The binder covers a mostly helical face of the ribonuclease VapC. Leucine and aromatic side chains lie in the middle of this surface, a loop containing prolines runs along one side, and arginines and aspartates stand around the rim.

The target sequence is: MFLLDTNVISELFRPIPNPAVLAWYDQTPKRELFLSAITVAELDQGVALLPEGRRKEGLRAAVTTLVEMDFRDRVLSFDLEAAWQYGVLVEARSRQGLSVSVNDALIAAIALSRRCVVVTRNQKDFCGVAALQIFNPFEAAESGDADGSDD

The starting design, a helical minibinder of 93 residues, is: MSIKEDLARISSASDFFDFFKKHRDAVEDVLELLSDPEWVSEVYTEEEAEYYRGKLEELLKLHESENSSPKSFKKFFKSFRLPFKLLFFFALQ

Predicted starting complex, target first:
């Protein structure tokens, strides 16, 4: 299960998205792709703060369609089980002198509770939690020892 | 089904190809909007508008080919599906 953060979703909406992010997104089975409700709230906030006009309403329609159609039944809530992970996560990062935004901590807590890999551009925002798996699709070209090392 | 619903449901190269078959006039109308500087200035830069005009022209020409099929759209679907949806959401406002 892959939990996509806001910066990955925002990249997919750019006029000309990063090819590595697109390739990963298209190769990954839809049943493995998830959003957190925190990410939905961040996307909605970004649209809500835009000036009134065609751009705001077009992006509102696009975000609504993404959430309700492309990620239908695949939006994860911050529930009680995620809440119990939050304290563990904050303690682990505090012991390493690392701060984290409240939203990133909530996303990480959801990922720990649901055993998701966090998919993000900003790996350092999620580092310092040993149980948390992180994947950066912006750097996908560095993974291939089986295919890259032979050349 | 309405164009908005068909647009929202695009999830494969086959859906993308069928959208051009069913809604060709709408695709051509959006291509004309991309040449209108006042419309473009609301949503894109001039460079972005030219990029999308080029992409839509390619796709219309490919779809008109007598040998066209959903497979011919597969490459464009991978790189263009979300930008294409957003473009049409802008146009339908």
């Amino acid at each position: 299960m892959f939990l996509l953060d806001t910066n990955v979703i925002s990249e997919l909406f750019r006029p000309i998205p990063n090819p590595a992010v697109l390739a990963w997104y298209d190769q990954t089975p839809k049943r493995e792709l998830f959003l957190s409700a925190i990410t939905v709230a961040e996307l909605d906030q970004g649209v809500a703060l835009l000036p009134e006009g065609r751009r705001k309403e077009g992006l509102r329609a696009a975000v609504t369609t993404l959430v309700e159609m492309d990620f239908r039944d695949r939006v994860l809530s911050f529930d009680l089980e995620a809440a119990w992970q939050y304290g563990v996560l904050v303690e682990a990062r505090s012991r390493q002198g690392l701060s984290v935004s409240v939203n990133d901590a909530l996303i990480a807590a959801i990922a720990l509770s649901r055993r998701c890999v966090v998919v993000t551009r900003n790996q350092k925002d999620f580092c310092g939690v040993a149980a948390l798996q992180i994947f950066n699709p912006f750097e996908a070209a560095e993974s291939g020892d089986a295919d890259g090392s032979d050349d | 089904m309405s164009i908005k619903e068909d647009l929202a449901r695009i999830s494969s190269a086959s859906d993308f190809f069928d959208f051009f078959k069913k809604h060709r006039d709408a695709v051509e109308d959006v291509l004309e909007l991309l040449s209108d500087p006042e419309w473009v200035s609301e949503v894109y830069t001039e460079e972005e508008a030219e990029y999308y005009r080029g992409k839509l022209e390619e796709l219309l020409k490919l779809h008109e080919s007598e040998n066209s099929s959903p497979k011919s759209f597969k490459k464009f679907f991978k790189s263009f599906r979300l930008p294409f949806k957003l473009l049409f959401f802008f146009a339908l406002q």

All structures here are computed, and every verdict on binding comes from a prediction, not a measurement. Each trial alters the parent, meaning the best design so far.

At the start, the binder's sixth helix lays L82, L86, F89 and F90 across the target, from L12, F13 and Y25 to the helix bearing G58 and A62. The binder's third helix meets target R54 and R55, and its fourth meets target P15 and I16.

The first trial makes A8D in the binder's first helix, where the alanine grazes target T65 and M69. The variant is predicted to bind far worse and is dropped. The model cannot place it reliably on the target. A carboxylate probably pays heavily for losing water in a spot that suits a methyl group, and it may also disturb the binder's fold.

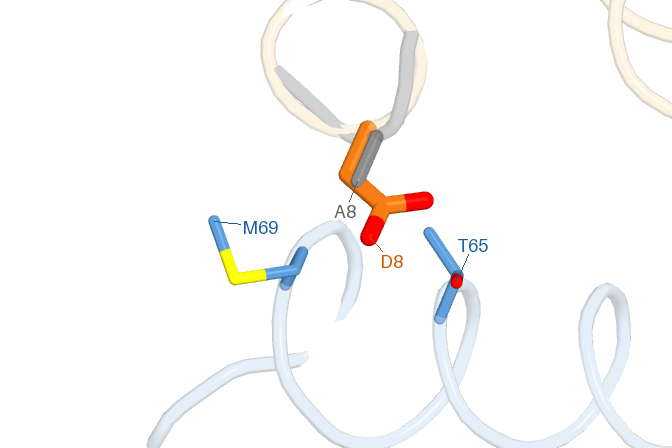
A8D overlaid on the parent's pose near target T65 and M69, with the old side chain gray, the new one orange and target residues blue. Each close-up shows one of several predicted models, with close polar atoms joined by dashes; the text counts only contacts that most of the models share.

A91V enlarges a sixth-helix alanine that only brushes target R54. Against the parent, it likely loses on binding and is not kept. The valine finds no lasting contact. Binder L82 and P83 reach target L22, but L86 leaves target L59 and F89 leaves target G58. A branched side chain, less comfortable in a helix, may shift this one in its seat.

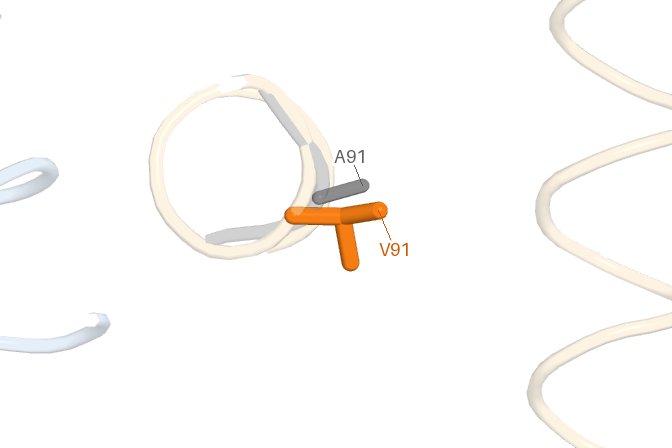
A91V, with the parent overlaid on the variant's pose and no target residue near enough to draw.

The next trial combines R9G, E48K and K78Y. Binder R9 skims target M69, E48 rests against target P15, and K78 lies against target D26. In this variant, the predicted bond with the target is far weaker, so the parent stays. No dependable binding geometry emerges. Glycine in a helix, a reversed charge and the loss of a lysine beside an aspartate could each contribute.

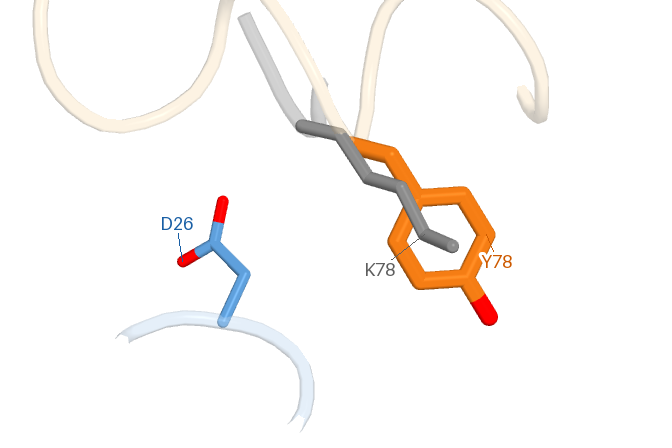
K78Y beside target D26.

Y52M changes a fourth-helix tyrosine that leans on target P15 and hydrogen-bonds to its backbone. The computed result reads as a probable gain in affinity, and the variant becomes the parent. Methionine keeps the contact with P15 without the hydrogen bond. Elsewhere, binder R81 loses its salt bridge to target D26, and P83 eases off target P17. These losses do not explain a gain, but a nonpolar side chain may suit the proline ring better than one with a hydroxyl to bury.

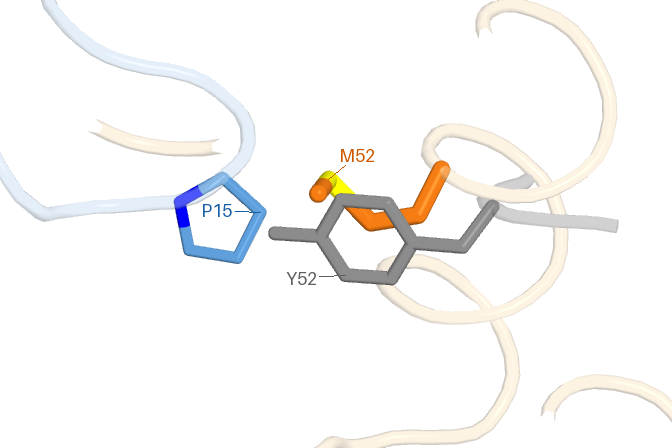
Y52M beside target P15.

I3P, H63I and L82I come together. Binder I3 and H63, in the first and fourth helices, make no regular contact with the target, while L82 nestles against target L12 and Y25. Grafting the three onto the parent is predicted to loosen its grip greatly, and they are discarded. I82 keeps both partners and adds target F13, but binder F90 loses its backbone hydrogen bond to target R54. The cause could lie at the interface or within the binder's fold.

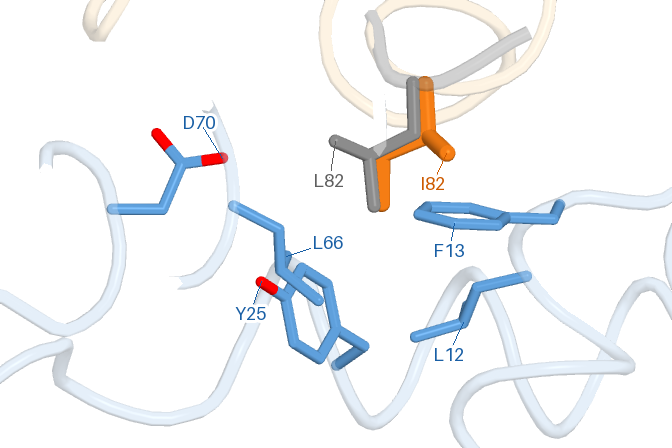
L82I among target L12, F13, Y25, L66 and D70.

The following trial repeats I3P and L82I with H63 intact, again replacing the leucine that meets target L12 and Y25. Relative to the parent, the pair makes a much poorer predicted binder and is set aside. I82 now touches target L22 as well, and the hydrogen bond from binder F90 again disappears. H63I is therefore not needed for a large loss.

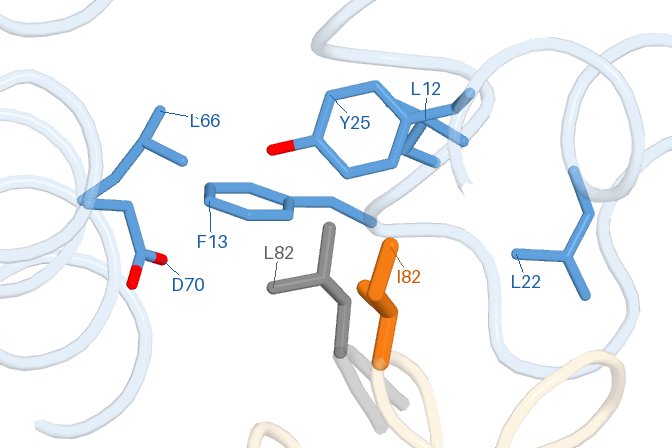
L82I among target L12, F13, L22, Y25, L66 and D70.

L82I, at the same contact with target L12 and Y25, is next paired with S65D, in a binder loop that does not engage the target. This variant is expected to bind worse and is dropped. D65 stays out of contact, and I82 touches target L12, F13 and Y25. The milder loss suggests that the proline at position 3 added to the earlier ones, perhaps by disturbing the first helix. Isoleucine is a shared suspect, though it is never tried alone.

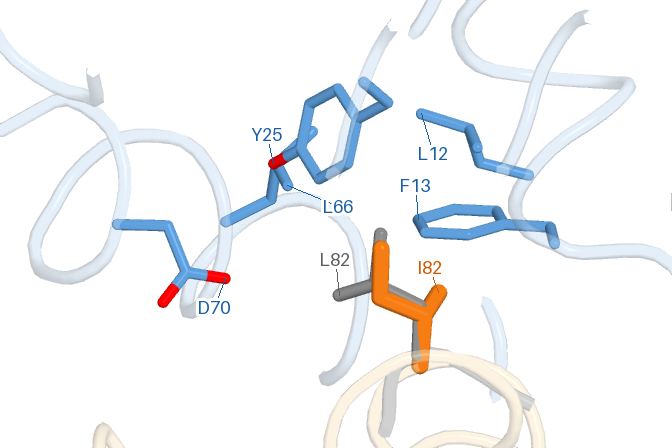
L82I with target L12, F13, Y25, L66 and D70 around it.

L82A alone shortens the leucine lying against target L12 and Y25. It likely loses to the parent on binding, so leucine stays. Alanine only just reaches L12 and no longer meets Y25, and binder R81 loses a salt bridge to target D70. Taken with the isoleucine variants, this suggests a hydrophobic site that favors both the size and the shape of leucine.

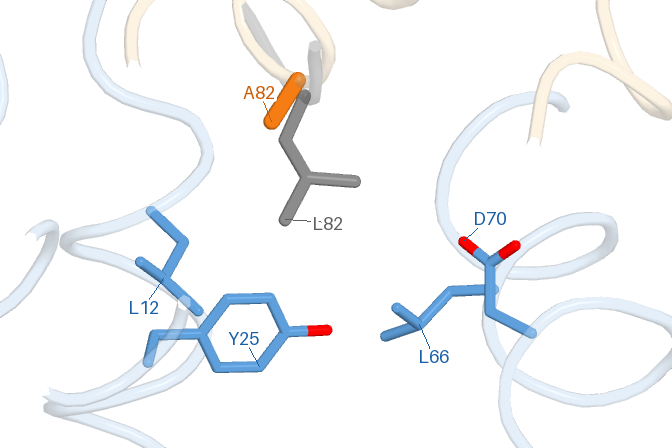
L82A facing target L12, Y25, L66 and D70.

P83R and F89L both alter the sixth helix. Binder P83 sits at the edge of contact with target L12 through P15, and F89 spreads over target G58, A61, A62 and T65. In this variant the modelled bond is stronger, and both changes pass into the parent. R83 lies along target L12, F13, R14, P15 and P17 and hydrogen-bonds to the backbone of P15. L89 keeps a smaller footprint on target A61 and A62. Arginine's long stem and polar tip plausibly fill space that proline left open, although the two changes cannot be credited separately.

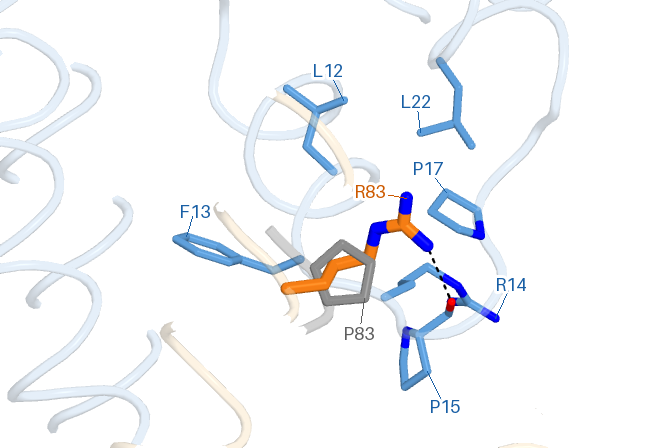
P83R alongside target L12, F13, R14, P15, P17 and L22.

E48Y and A91D replace the glutamate against target P15 and the alanine just within reach of target R54. The prediction points to a large loss in affinity, and neither is kept. The complex has no well-defined arrangement. An aspartate near an arginine might look attractive, but with valine also unfavorable, position 91 may simply need alanine's small size. The bulky tyrosine could contribute too.

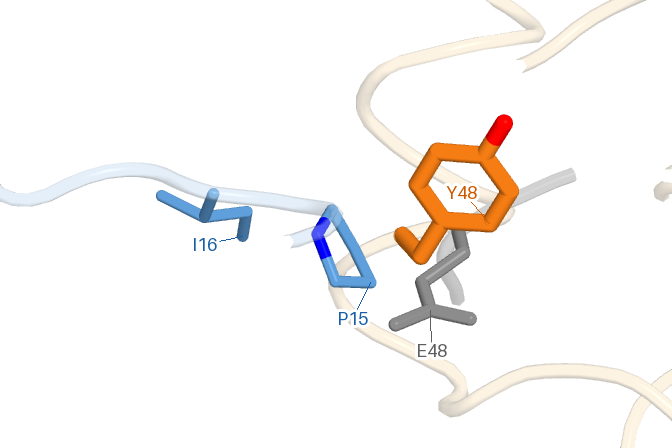
E48Y near target P15 and I16.

E48V comes with F77Y, changing the glutamate on target P15 and a loop phenylalanine that rests against target D26. Adding them is predicted to slacken the parent's grip severely, so it carries on unchanged. V48 still touches P15, but Y77 loses hold of the target. Binder Y51 and M52 leave P15, and E47 leaves target I16. The fourth helix seems to slip from the loop, though either change could be responsible.

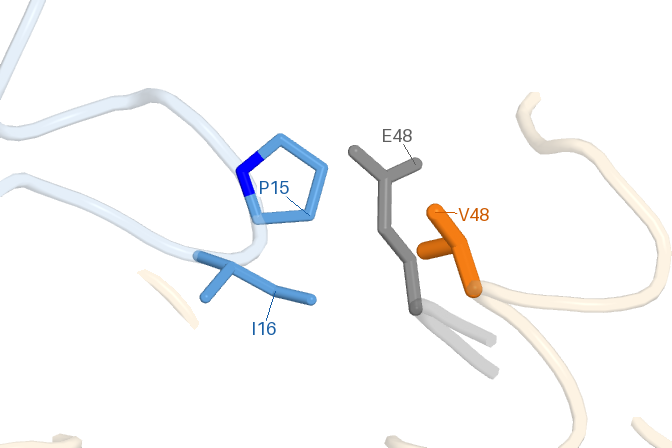
E48V near target P15 and I16.

E47Q, Y51F and M52F all lie in the fourth helix. Binder E47 touches target I16, Y51 touches target P15 and I16, and M52 touches P15. Relative to the parent, the three make a better predicted binder, which takes its place. Q47 only grazes I16, while F51 lies against I16 and F52 against P15. The contacts grow no more extensive, so the benefit may come from presenting less charge and nonpolar rings to a hydrophobic loop. This fits the earlier gain on replacing Y52, but no change here is isolated.

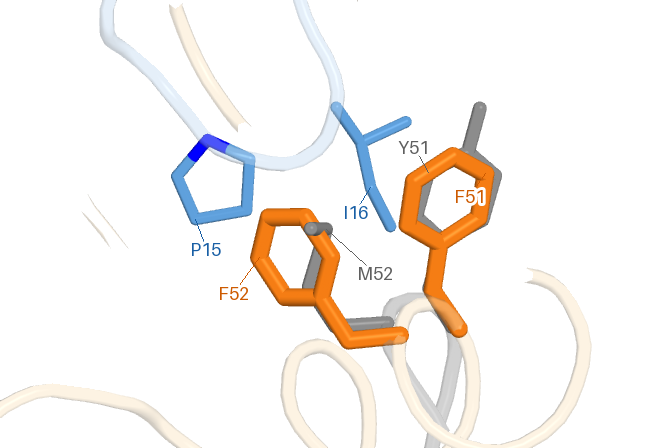
Y51F and M52F beside target P15 and I16.

V43I, Y44F and F90L are tried as a group. Binder V43 contacts target R54 and R55, with a backbone hydrogen bond to R55, and Y44 touches target P15. Binder F90 lies against target R55, G58 and L59, its backbone bonded to R54. The variant is computed to bind far worse and is rejected. Its position on the target is uncertain. Each change is chemically conservative, which suggests that exact fit matters for at least one of these side chains.

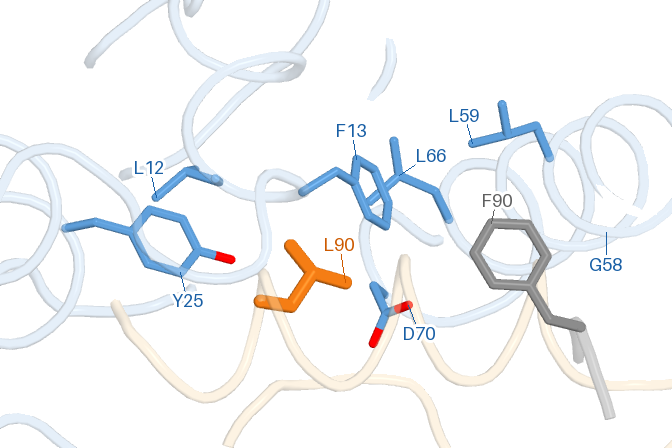
F90L overlaid on the parent's pose, with target L12, F13, Y25, G58, L59, L66 and D70.

A8S, V43Y and E48S alter the alanine close to target T65 and M69, the valine against target R54 and R55, and the glutamate on target P15. Against the parent, they likely lose by a wide margin and go no further. Again the model settles on no trustworthy complex. Tyrosine may be too large for the valine's place, but positions 8 and 48 have also featured in earlier losses.

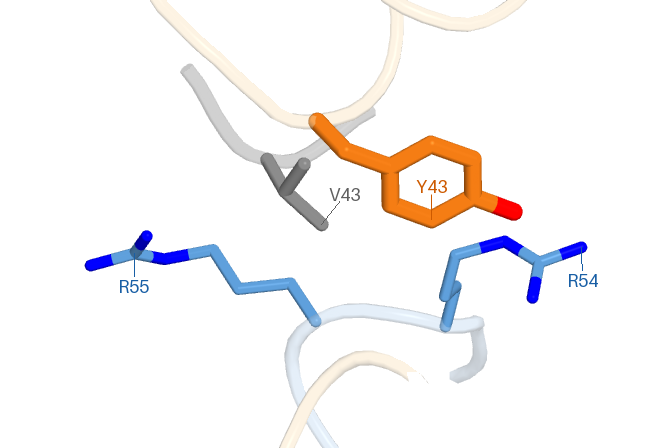
V43Y overlaid on the parent's pose beside target R54 and R55.

L89S replaces the leucine covering target A61 and A62. The bond is predicted to be much weaker than in the parent, which is retained. Serine touches target G58 instead. Binder L86 picks up target A62, while E42 slips from target R54, and F77 and K78 lose contacts with target D26. Both phenylalanine and leucine can cover the alanine patch, whereas a small polar side chain probably leaves it partly bare.

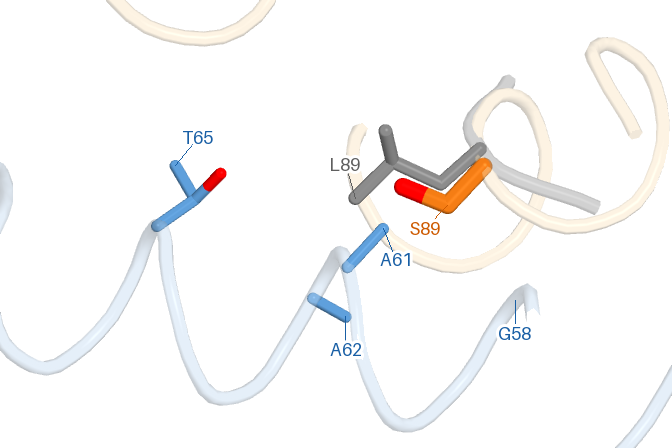
L89S opposite target G58, A61, A62 and T65.

S79N changes a sixth-helix serine that sits against target Y25 and hydrogen-bonds to target D26 through both side chain and backbone. The computed outcome is a probable steep fall in affinity, so serine remains. Asparagine merely skims target L22 and D26, without those bonds. Binder F77 leaves D26, and K78 loses its hydrogen bond to the backbone of Y25. The longer side chain apparently cannot fit this close polar network.

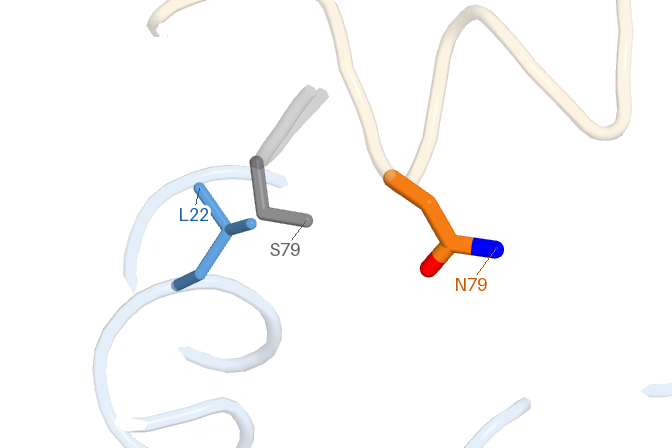
S79N near target L22, with the parent overlaid on the variant's pose.

S11E and E42A change a loop serine faintly in touch with target K30 and D151, and a third-helix glutamate salt-bridged to target R54. Grafting them onto the parent is expected to weaken its grip sharply, and they are not adopted. E11 forms a salt bridge with target K30 but also approaches the like charge of target D70. A42 loses the bridge to R54, and binder V43 no longer lies against target R55. The new ion pair seemingly cannot repay these costs, whose shares are unknown.

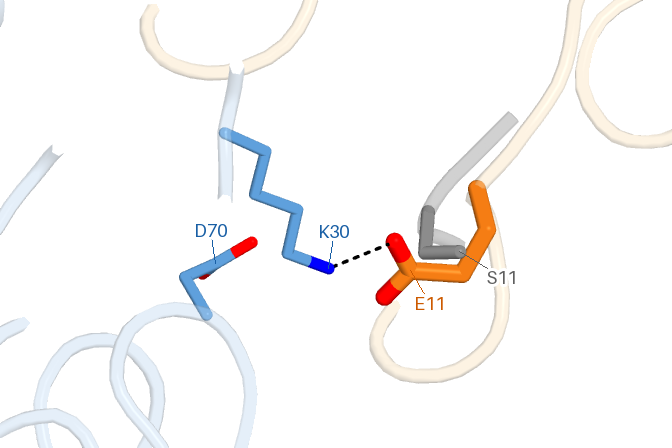
S11E near target K30 and D70.

The best design overall carries E47Q, Y51F, Y52F, P83R and F89L. It is predicted to bind far better than the start, with a confidently modelled interface, and its sequence is: MSIKEDLARISSASDFFDFFKKHRDAVEDVLELLSDPEWVSEVYTEQEAEFFRGKLEELLKLHESENSSPKSFKKFFKSFRLRFKLLFLFALQ

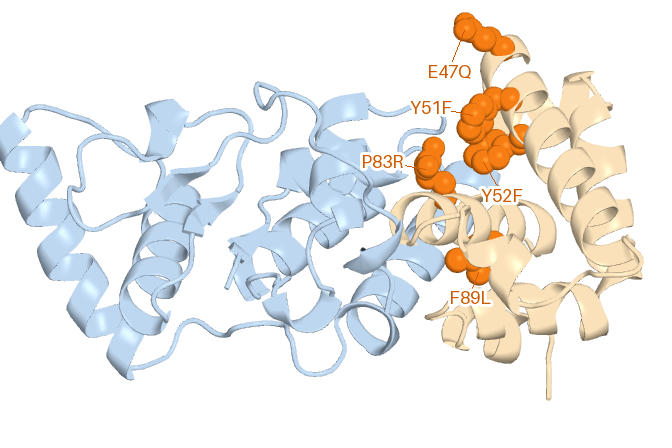
The final complex, with the target pale blue, the binder pale orange and side chains that differ from the start as orange spheres.

The predictions favor a binder whose sixth helix carries a hydrophobic center: leucine at 82 near target Y25, leucine at 89 over target A61 and A62, and the original L86 and F90 around target L59. Along the target's proline loop, they favor a long hydrogen-bond donor, arginine, at 83 and phenylalanines at 51 and 52, with the caution that these arrived alongside other changes. At the rim, the favored design keeps a small serine at 79 for target D26, glutamate at 42 and valine at 43 for target R54 and R55, and lysine at 85 for target D70.

The predictions argue against shrinking positions 82 or 89 to alanine or serine, respectively, lengthening S79, enlarging A91 or charging A8. On weaker evidence from combined changes, they also discourage replacing E48, putting proline at position 3 and adding an acid near target D70.